The starting design is a 71-residue minibinder with three helices, and its target is the protein component of ribonuclease P from Eubacteriales. At the outset, the model cannot say with confidence how the binder sits on the target. All structures and binding verdicts here come from prediction, and none has been tested by experiment.

Target sequence: MKPVTLKLNKEYKRAYYRGSYKAGPLLVTYMVKNNRRMIRYGITTGKKIGNAVKRNRSRRIIRAAFRQFLDDFSFSDFPEGLDFVFVAREKTPEAKSTDLYKAMRYQVSHLLSKQK

Starting binder: MRPLSEEEAAEKARELRAEFERKARRGELTDSEFDELMNAGWEYENRARPGSPAARELRGLVPEVLEMYLQ

Modelled complex:
Amino acid sequence: MKPVTLKLNKEYKRAYYRGSYKAGPLLVTYMVKNNRRMIRYGITTGKKIGNAVKRNRSRRIIRAAFRQFLDDFSFSDFPEGLDFVFVAREKTPEAKSTDLYKAMRYQVSHLLSKQK
Amino acid sequence: MRPLSEEEAAEKARELRAEFERKARRGELTDSEFDELMNAGWEYENRARPGSPAARELRGLVPEVLEMYLQ
Repeated sequence: MKPVTLKLNKEYKRAYYRGSYKAGPLLVTYMVKNNRRMIRYGITTGKKIGNAVKRNRSRRIIRAAFRQFLDDFSFSDFPEGLDFVFVAREKTPEAKSTDLYKAMRYQVSHLLSKQK
Repeated sequence: MRPLSEEEAAEKARELRAEFERKARRGELTDSEFDELMNAGWEYENRARPGSPAARELRGLVPEVLEMYLQ
């Protein structure tokens, strides 16, 4: 299943402002209900991550991790829909993809447990 | 957590904004500084009266802190 991406800055800000979050060394995950009956996501990379190469690598590994998470996890318990924003941290571009996936899985599962 | 009075919540909001502005003068936020500011803001807002001026100030700080962290 191909996830839908967030398109507007206000959608990112809504996740930050109204959502819940879980931080770790490789990733910060924000989550908020969207009432669109779908799963959407966005990726944020700040300038402190490094040059364009590092920022692009961070986006690629986060995107891949989330696509894998969607293949491995059912959101049937959250039919109203969810928006996620994943924020890269300084170590994200150098992370092993398996470590990033594990971090994401832990953080998302933690946030979902707080919702229901 | 114990609810904050209106006066206590206003004081916490002013203190947190001052702390953010002090850190922001250095031109960046570390991962630790970002986490500290966001955790404090969330705690104080939850202890403030919903919709109060202090709760609105605390909530409004979130995008400013994030913008500084990302630049």

Every substitution is in the binder. Each mutant is built on and compared with the incumbent, the best design up to that point.

## Mutant 1: L70F

L70F is predicted to impair binding. It puts an aromatic ring in place of a branched aliphatic side chain at the end of helix 3. Neither version has a reliable placement on the target, so contacts cannot explain the loss. L70 stays.

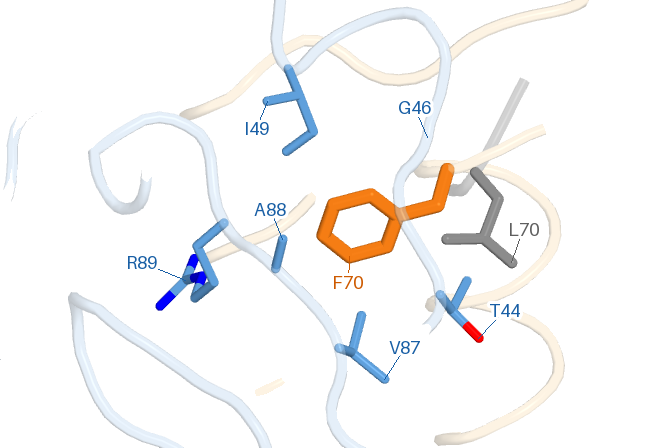
L70F near target T44, G46, I49, V87, A88 and R89, with the old side chain in gray, the new one in orange and target residues in blue. Each close-up shows one of several predicted models, with close polar atoms joined by dashes; the text goes by what most predictions agree on, which may be fewer bonds.

## Mutant 2: Y69D

Y69D, also in helix 3, is expected to hurt binding. A large aromatic side chain gives way to a short acid that is less comfortable in a helix. Either change could matter, but the pose is uncertain before and after. The incumbent keeps Y69.

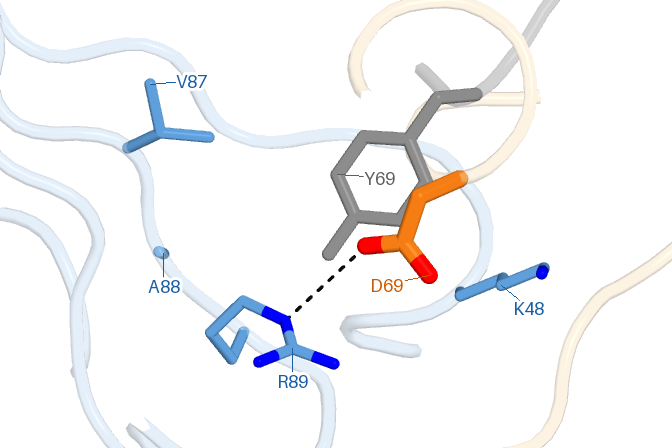
Y69D with target K48, V87, A88 and R89.

## Mutant 3: Q71D

With Q71D, predicted binding is essentially unchanged. The new aspartate at the binder's C-terminus only grazes target K47. The charges are complementary, but such a glancing contact from a chain end seems to be worth little, and the substitution is not kept.

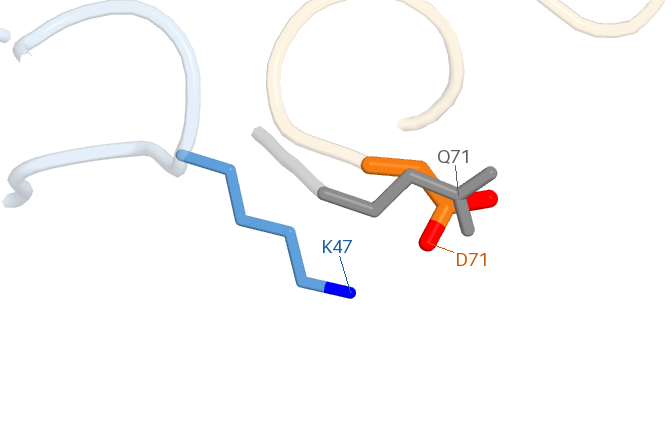
Q71D beside target K47.

## Mutant 4: R59A+V62I+M68R

Together, R59A+V62I+M68R are predicted to impair binding. Helix 3 loses one arginine, gains another in place of a methionine, and grows by a carbon at position 62. The binder's placement remains unresolved, and no single substitution can be blamed. All three are dropped.

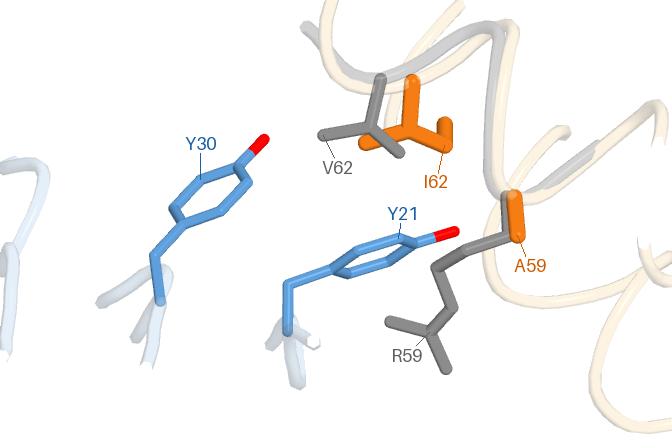
R59A and V62I with target Y21 and Y30, the old binder laid onto the new pose.

## Mutant 5: Y69A

Y69A is expected to hurt binding. There are again no trustworthy contacts to compare. However, alanine is neutral and favors helices, yet loses as aspartate does, which suggests that the missing tyrosine side chain is the shared problem. Y69 is retained.

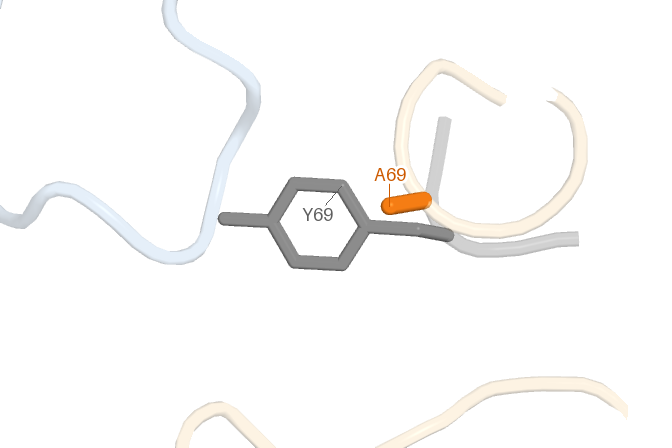
Y69A with the old binder laid onto the new pose and no target residue near enough to draw.

## Mutant 6: T30S

T30S is expected to make no real difference to binding. In the loop just before helix 2, it removes a methyl group and preserves the hydroxyl. The pose is still unsettled, and the incumbent stands.

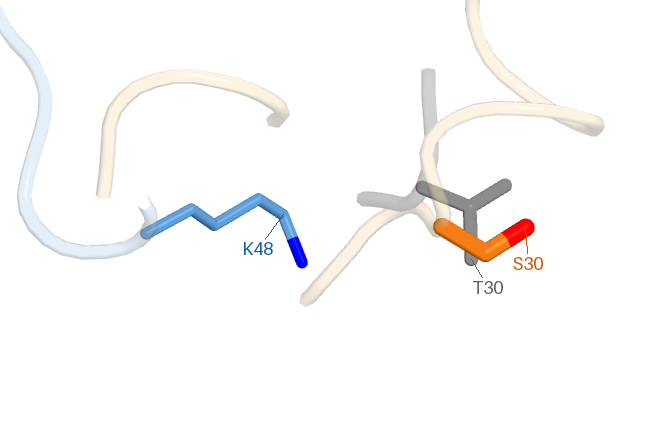
T30S with target K48.

## Mutant 7: M38Y

For M38Y, the prediction is impaired binding. A flexible hydrophobic side chain in helix 2 becomes a rigid, bulkier ring. The ring may be harder to accommodate, though neither version is placed well enough to show it. M38 remains.

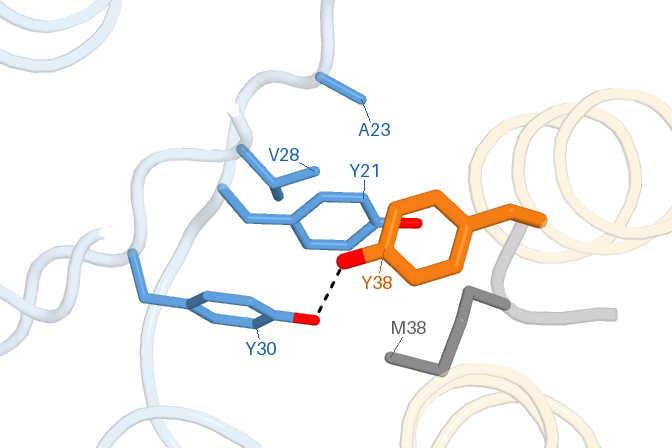
M38Y among target Y21, A23, V28 and Y30.

## Mutant 8: D31W

D31W is predicted to impair binding. The start of helix 2 gives up a negative charge for the largest aromatic side chain. No dependable pose emerges to tell whether charge or bulk is responsible, and the tryptophan is discarded.

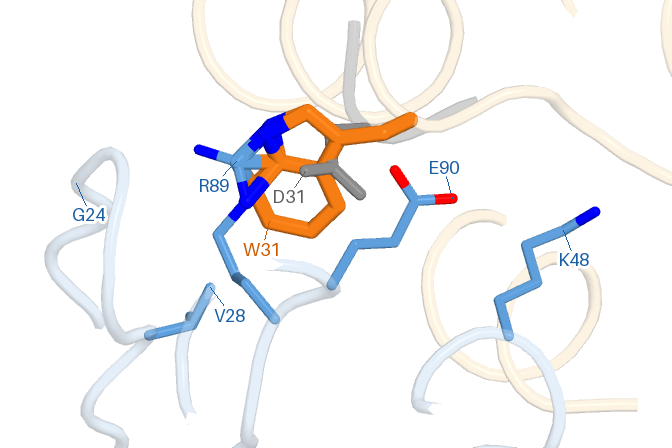
D31W with target G24, V28, K48, R89 and E90.

## Mutant 9: D31E

D31E is predicted to improve binding, and the binder now takes up a defined position. E31 forms a salt bridge with target R89 and rests against target E90, despite their like charges. Glutamate keeps the charge that tryptophan removes and reaches one methylene farther than aspartate, so an acid of sufficient length seems to suit this spot. This mutant becomes the incumbent.

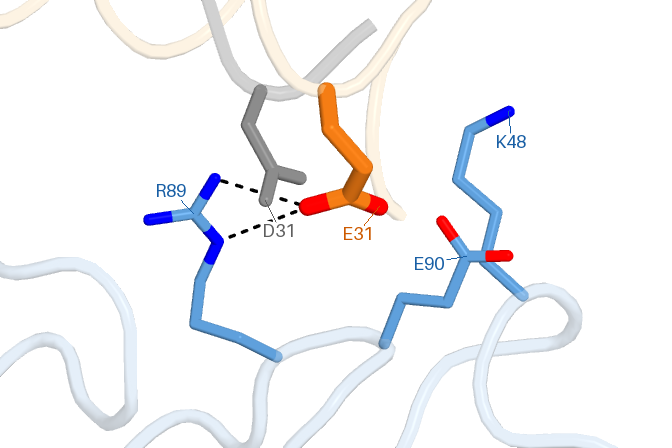
D31E with target K48, R89 and E90.

## Mutant 10: Y69E

Y69E is expected to hurt binding. In the incumbent, Y69 lies against target K48 and R89 and makes hydrogen bonds to R89 and the backbone of target E90. With glutamate, the pose becomes uncertain again.

An acid might seem a natural partner for two basic residues, but lysine and arginine also have long aliphatic stems that a ring can cover. The losses with aspartate, alanine and glutamate all fit a need for tyrosine's broad face and polar tip. Y69 stays.

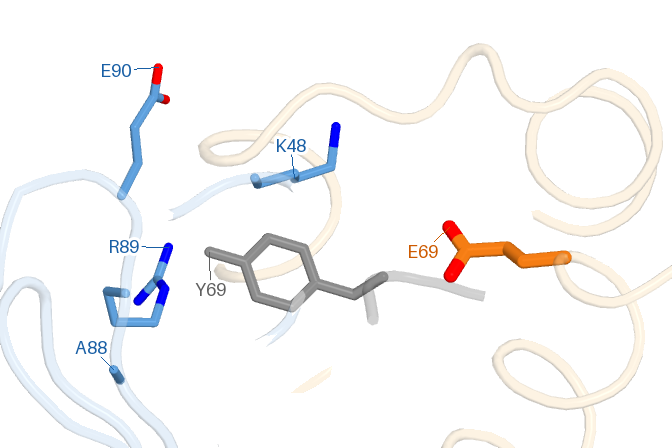
Y69E with target K48, A88, R89 and E90, the mutant laid onto the earlier design's pose.

## Mutant 11: G41S

G41S is predicted to improve binding greatly. The residue itself, in helix 2, only brushes target Y21 both before and after, so its own contact does not explain the gain.

The changes lie elsewhere. Binder M38 loses a backbone hydrogen bond to target Y21 but settles against target A23. Binder R59 now lies against Y21 and hydrogen-bonds to the backbone of target Y16. Replacing a flexible glycine may steady the helix and let the whole face seat better. S41 is carried forward.

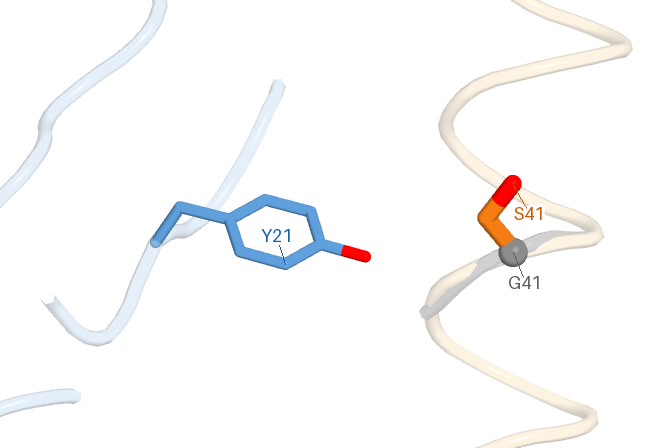
G41S next to target Y21.

## Mutant 12: P63V

P63V is expected to help binding. In helix 3, the proline touches target Y17, whereas the valine contacts both Y16 and Y17, neighboring aromatics on a target helix. Binder R59 also gains contact with Y17 and a hydrogen bond to its backbone.

The costs are a salt bridge between binder E28 and target K48, and the contact of binder M38 with target A23. Wider hydrophobic coverage of the tyrosines plausibly outweighs these, and restoring the backbone NH that proline lacks may also benefit the helix. V63 joins the incumbent.

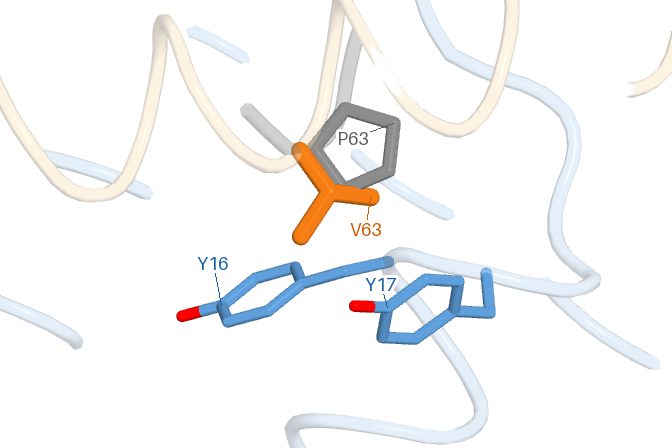
P63V with target Y16 and Y17.

## Mutant 13: V62Y

V62Y is predicted to impair binding severely. The incumbent's V62, in helix 3, sits against target Y21, and with tyrosine the model can no longer place the binder reliably. The likely reading is that this space fits a compact side chain and is too tight for another ring. V62 is kept.

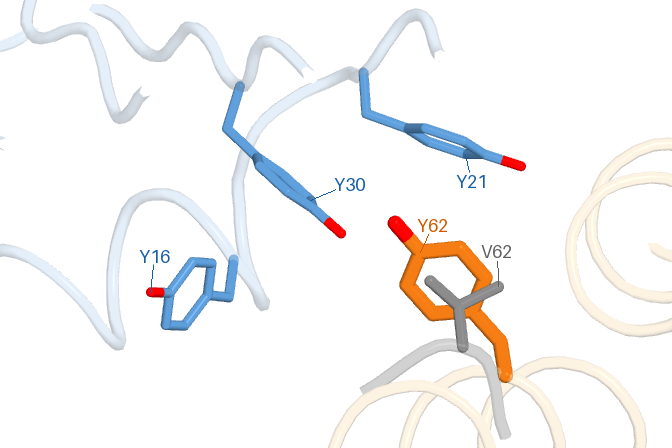
V62Y with target Y16, Y21 and Y30.

## Mutant 14: D35Q

The prediction for D35Q is improved binding. In helix 2, D35 forms a salt bridge with target R89. Q35 holds R89 through a hydrogen bond instead, and also lies against target A23 and G24 and hydrogen-bonds to the backbone of A23. Binder M38 regains its contact with A23.

The longer neutral amide can both donate and accept hydrogen bonds, which probably lets it link the arginine to the target's strand. That appears to be worth more than the charge, especially with binder E31 available to R89. Q35 is adopted.

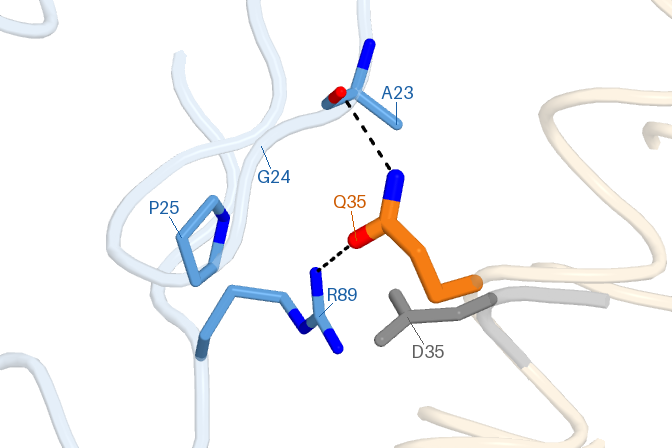
D35Q with target A23, G24, P25 and R89.

## Mutant 15: L66V

L66V is expected to hurt binding badly. From helix 3, L66 nestles against target Y16, Y30 and V87, a hydrophobic patch where helix and strands meet. With valine, there is no longer a credible pose. Valine is also hydrophobic, but it is shorter and less favorable in a helix, and it probably leaves the patch underfilled. The incumbent retains L66.

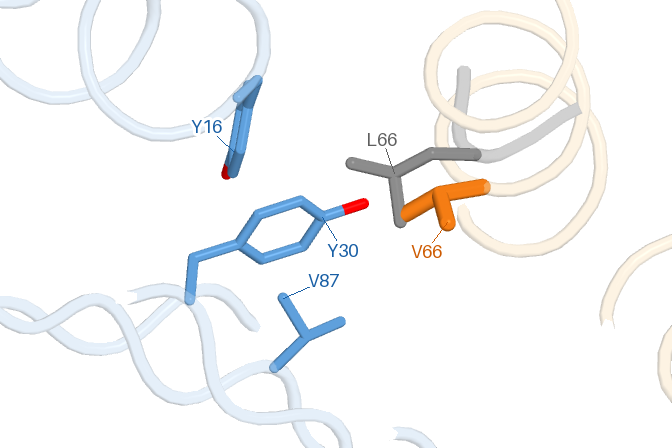
L66V with target Y16, Y30 and V87.

## Mutant 16: W42A+E67M+M68H

The combination W42A+E67M+M68H is predicted to improve binding. In helix 2, A42 gives up the tryptophan's hydrogen bond to the backbone of target Y21, but still touches Y21 and bonds to it through its own backbone. In helix 3, E67 forms a salt bridge with target K13, while M67 lies against target Y16 instead. Position 68 has no lasting target contact as either residue.

Elsewhere, binder E28 and E31 gain salt bridges to target K48. Binder N39 picks up a hydrogen bond to the backbone of target A23 as Q35 loses its own, and binder R59 loses its bond to the backbone of target Y17. More hydrophobic cover on Y16 and less bulk beside Y21 could each contribute, but their effects cannot be separated. All three substitutions are kept.

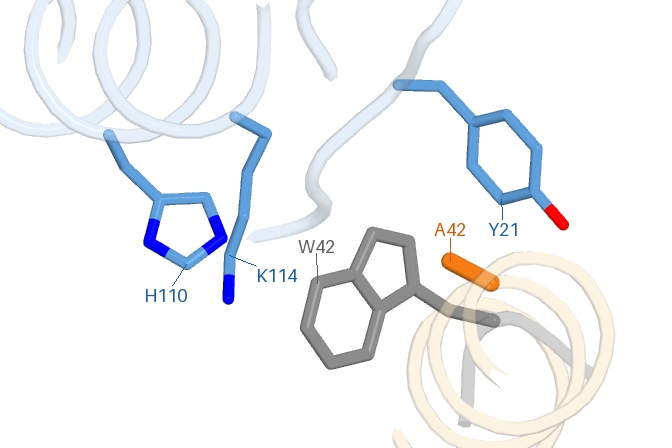
W42A with target Y21, H110 and K114.

## The resulting design

The best design overall is mutant 16, which carries D31E+D35Q+G41S+W42A+P63V+E67M+M68H. It is predicted to bind far better than the starting design, and its interface, formed mainly by helices 2 and 3, is modelled with confidence.

Final binder: MRPLSEEEAAEKARELRAEFERKARRGELTESEFQELMNASAEYENRARPGSPAARELRGLVVEVLMHYLQ

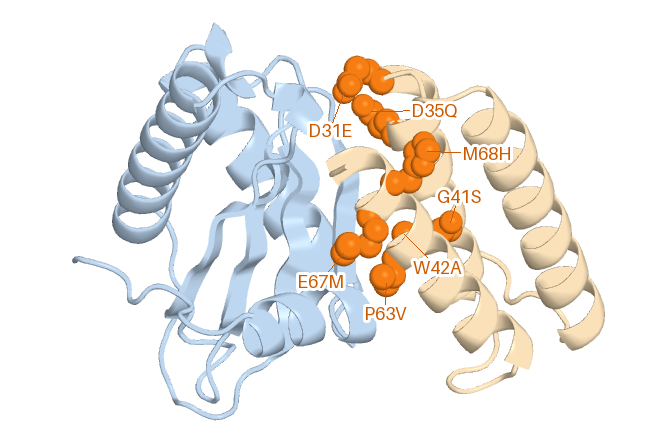
The whole final complex, with the target in pale blue, the binder in pale orange and side chains that differ from the start as orange spheres.

## What this target wants

The predictions favor well-fitted aliphatic side chains over the target's Y16, Y17, Y21, Y30 and V87. The clearest preferences are for leucine at binder position 66 and a compact valine at 62, with V63, M38, A42 and M67 extending the cover. Binder R59 borders this patch, lying against Y17 and Y21 and hydrogen-bonding to the backbone of target Y16 and G19.

Around target K48 and R89, the predictions favor a mixture of charge and surface contact. Binder E31 pairs with both, E28 pairs with K48, and Y69 covers both while making hydrogen bonds. Binder F34 lies against target V28 and R89, and L70 rests on target T44 and G46 while sharing a backbone hydrogen bond with target K47. Along target K22 to P25, the neutral amides Q35 and N39 fit well. Serine is strongly preferred to glycine at binder position 41, probably for an indirect reason.

The substitutions to avoid, on these predictions, are the aromatic rings tried at binder positions 31, 38, 62 and 70, a shorter side chain at 66, and an acid or alanine in place of Y69. Although the target is rich in basic residues, extra negative charge is not enough, and reach and shape appear to decide where it helps.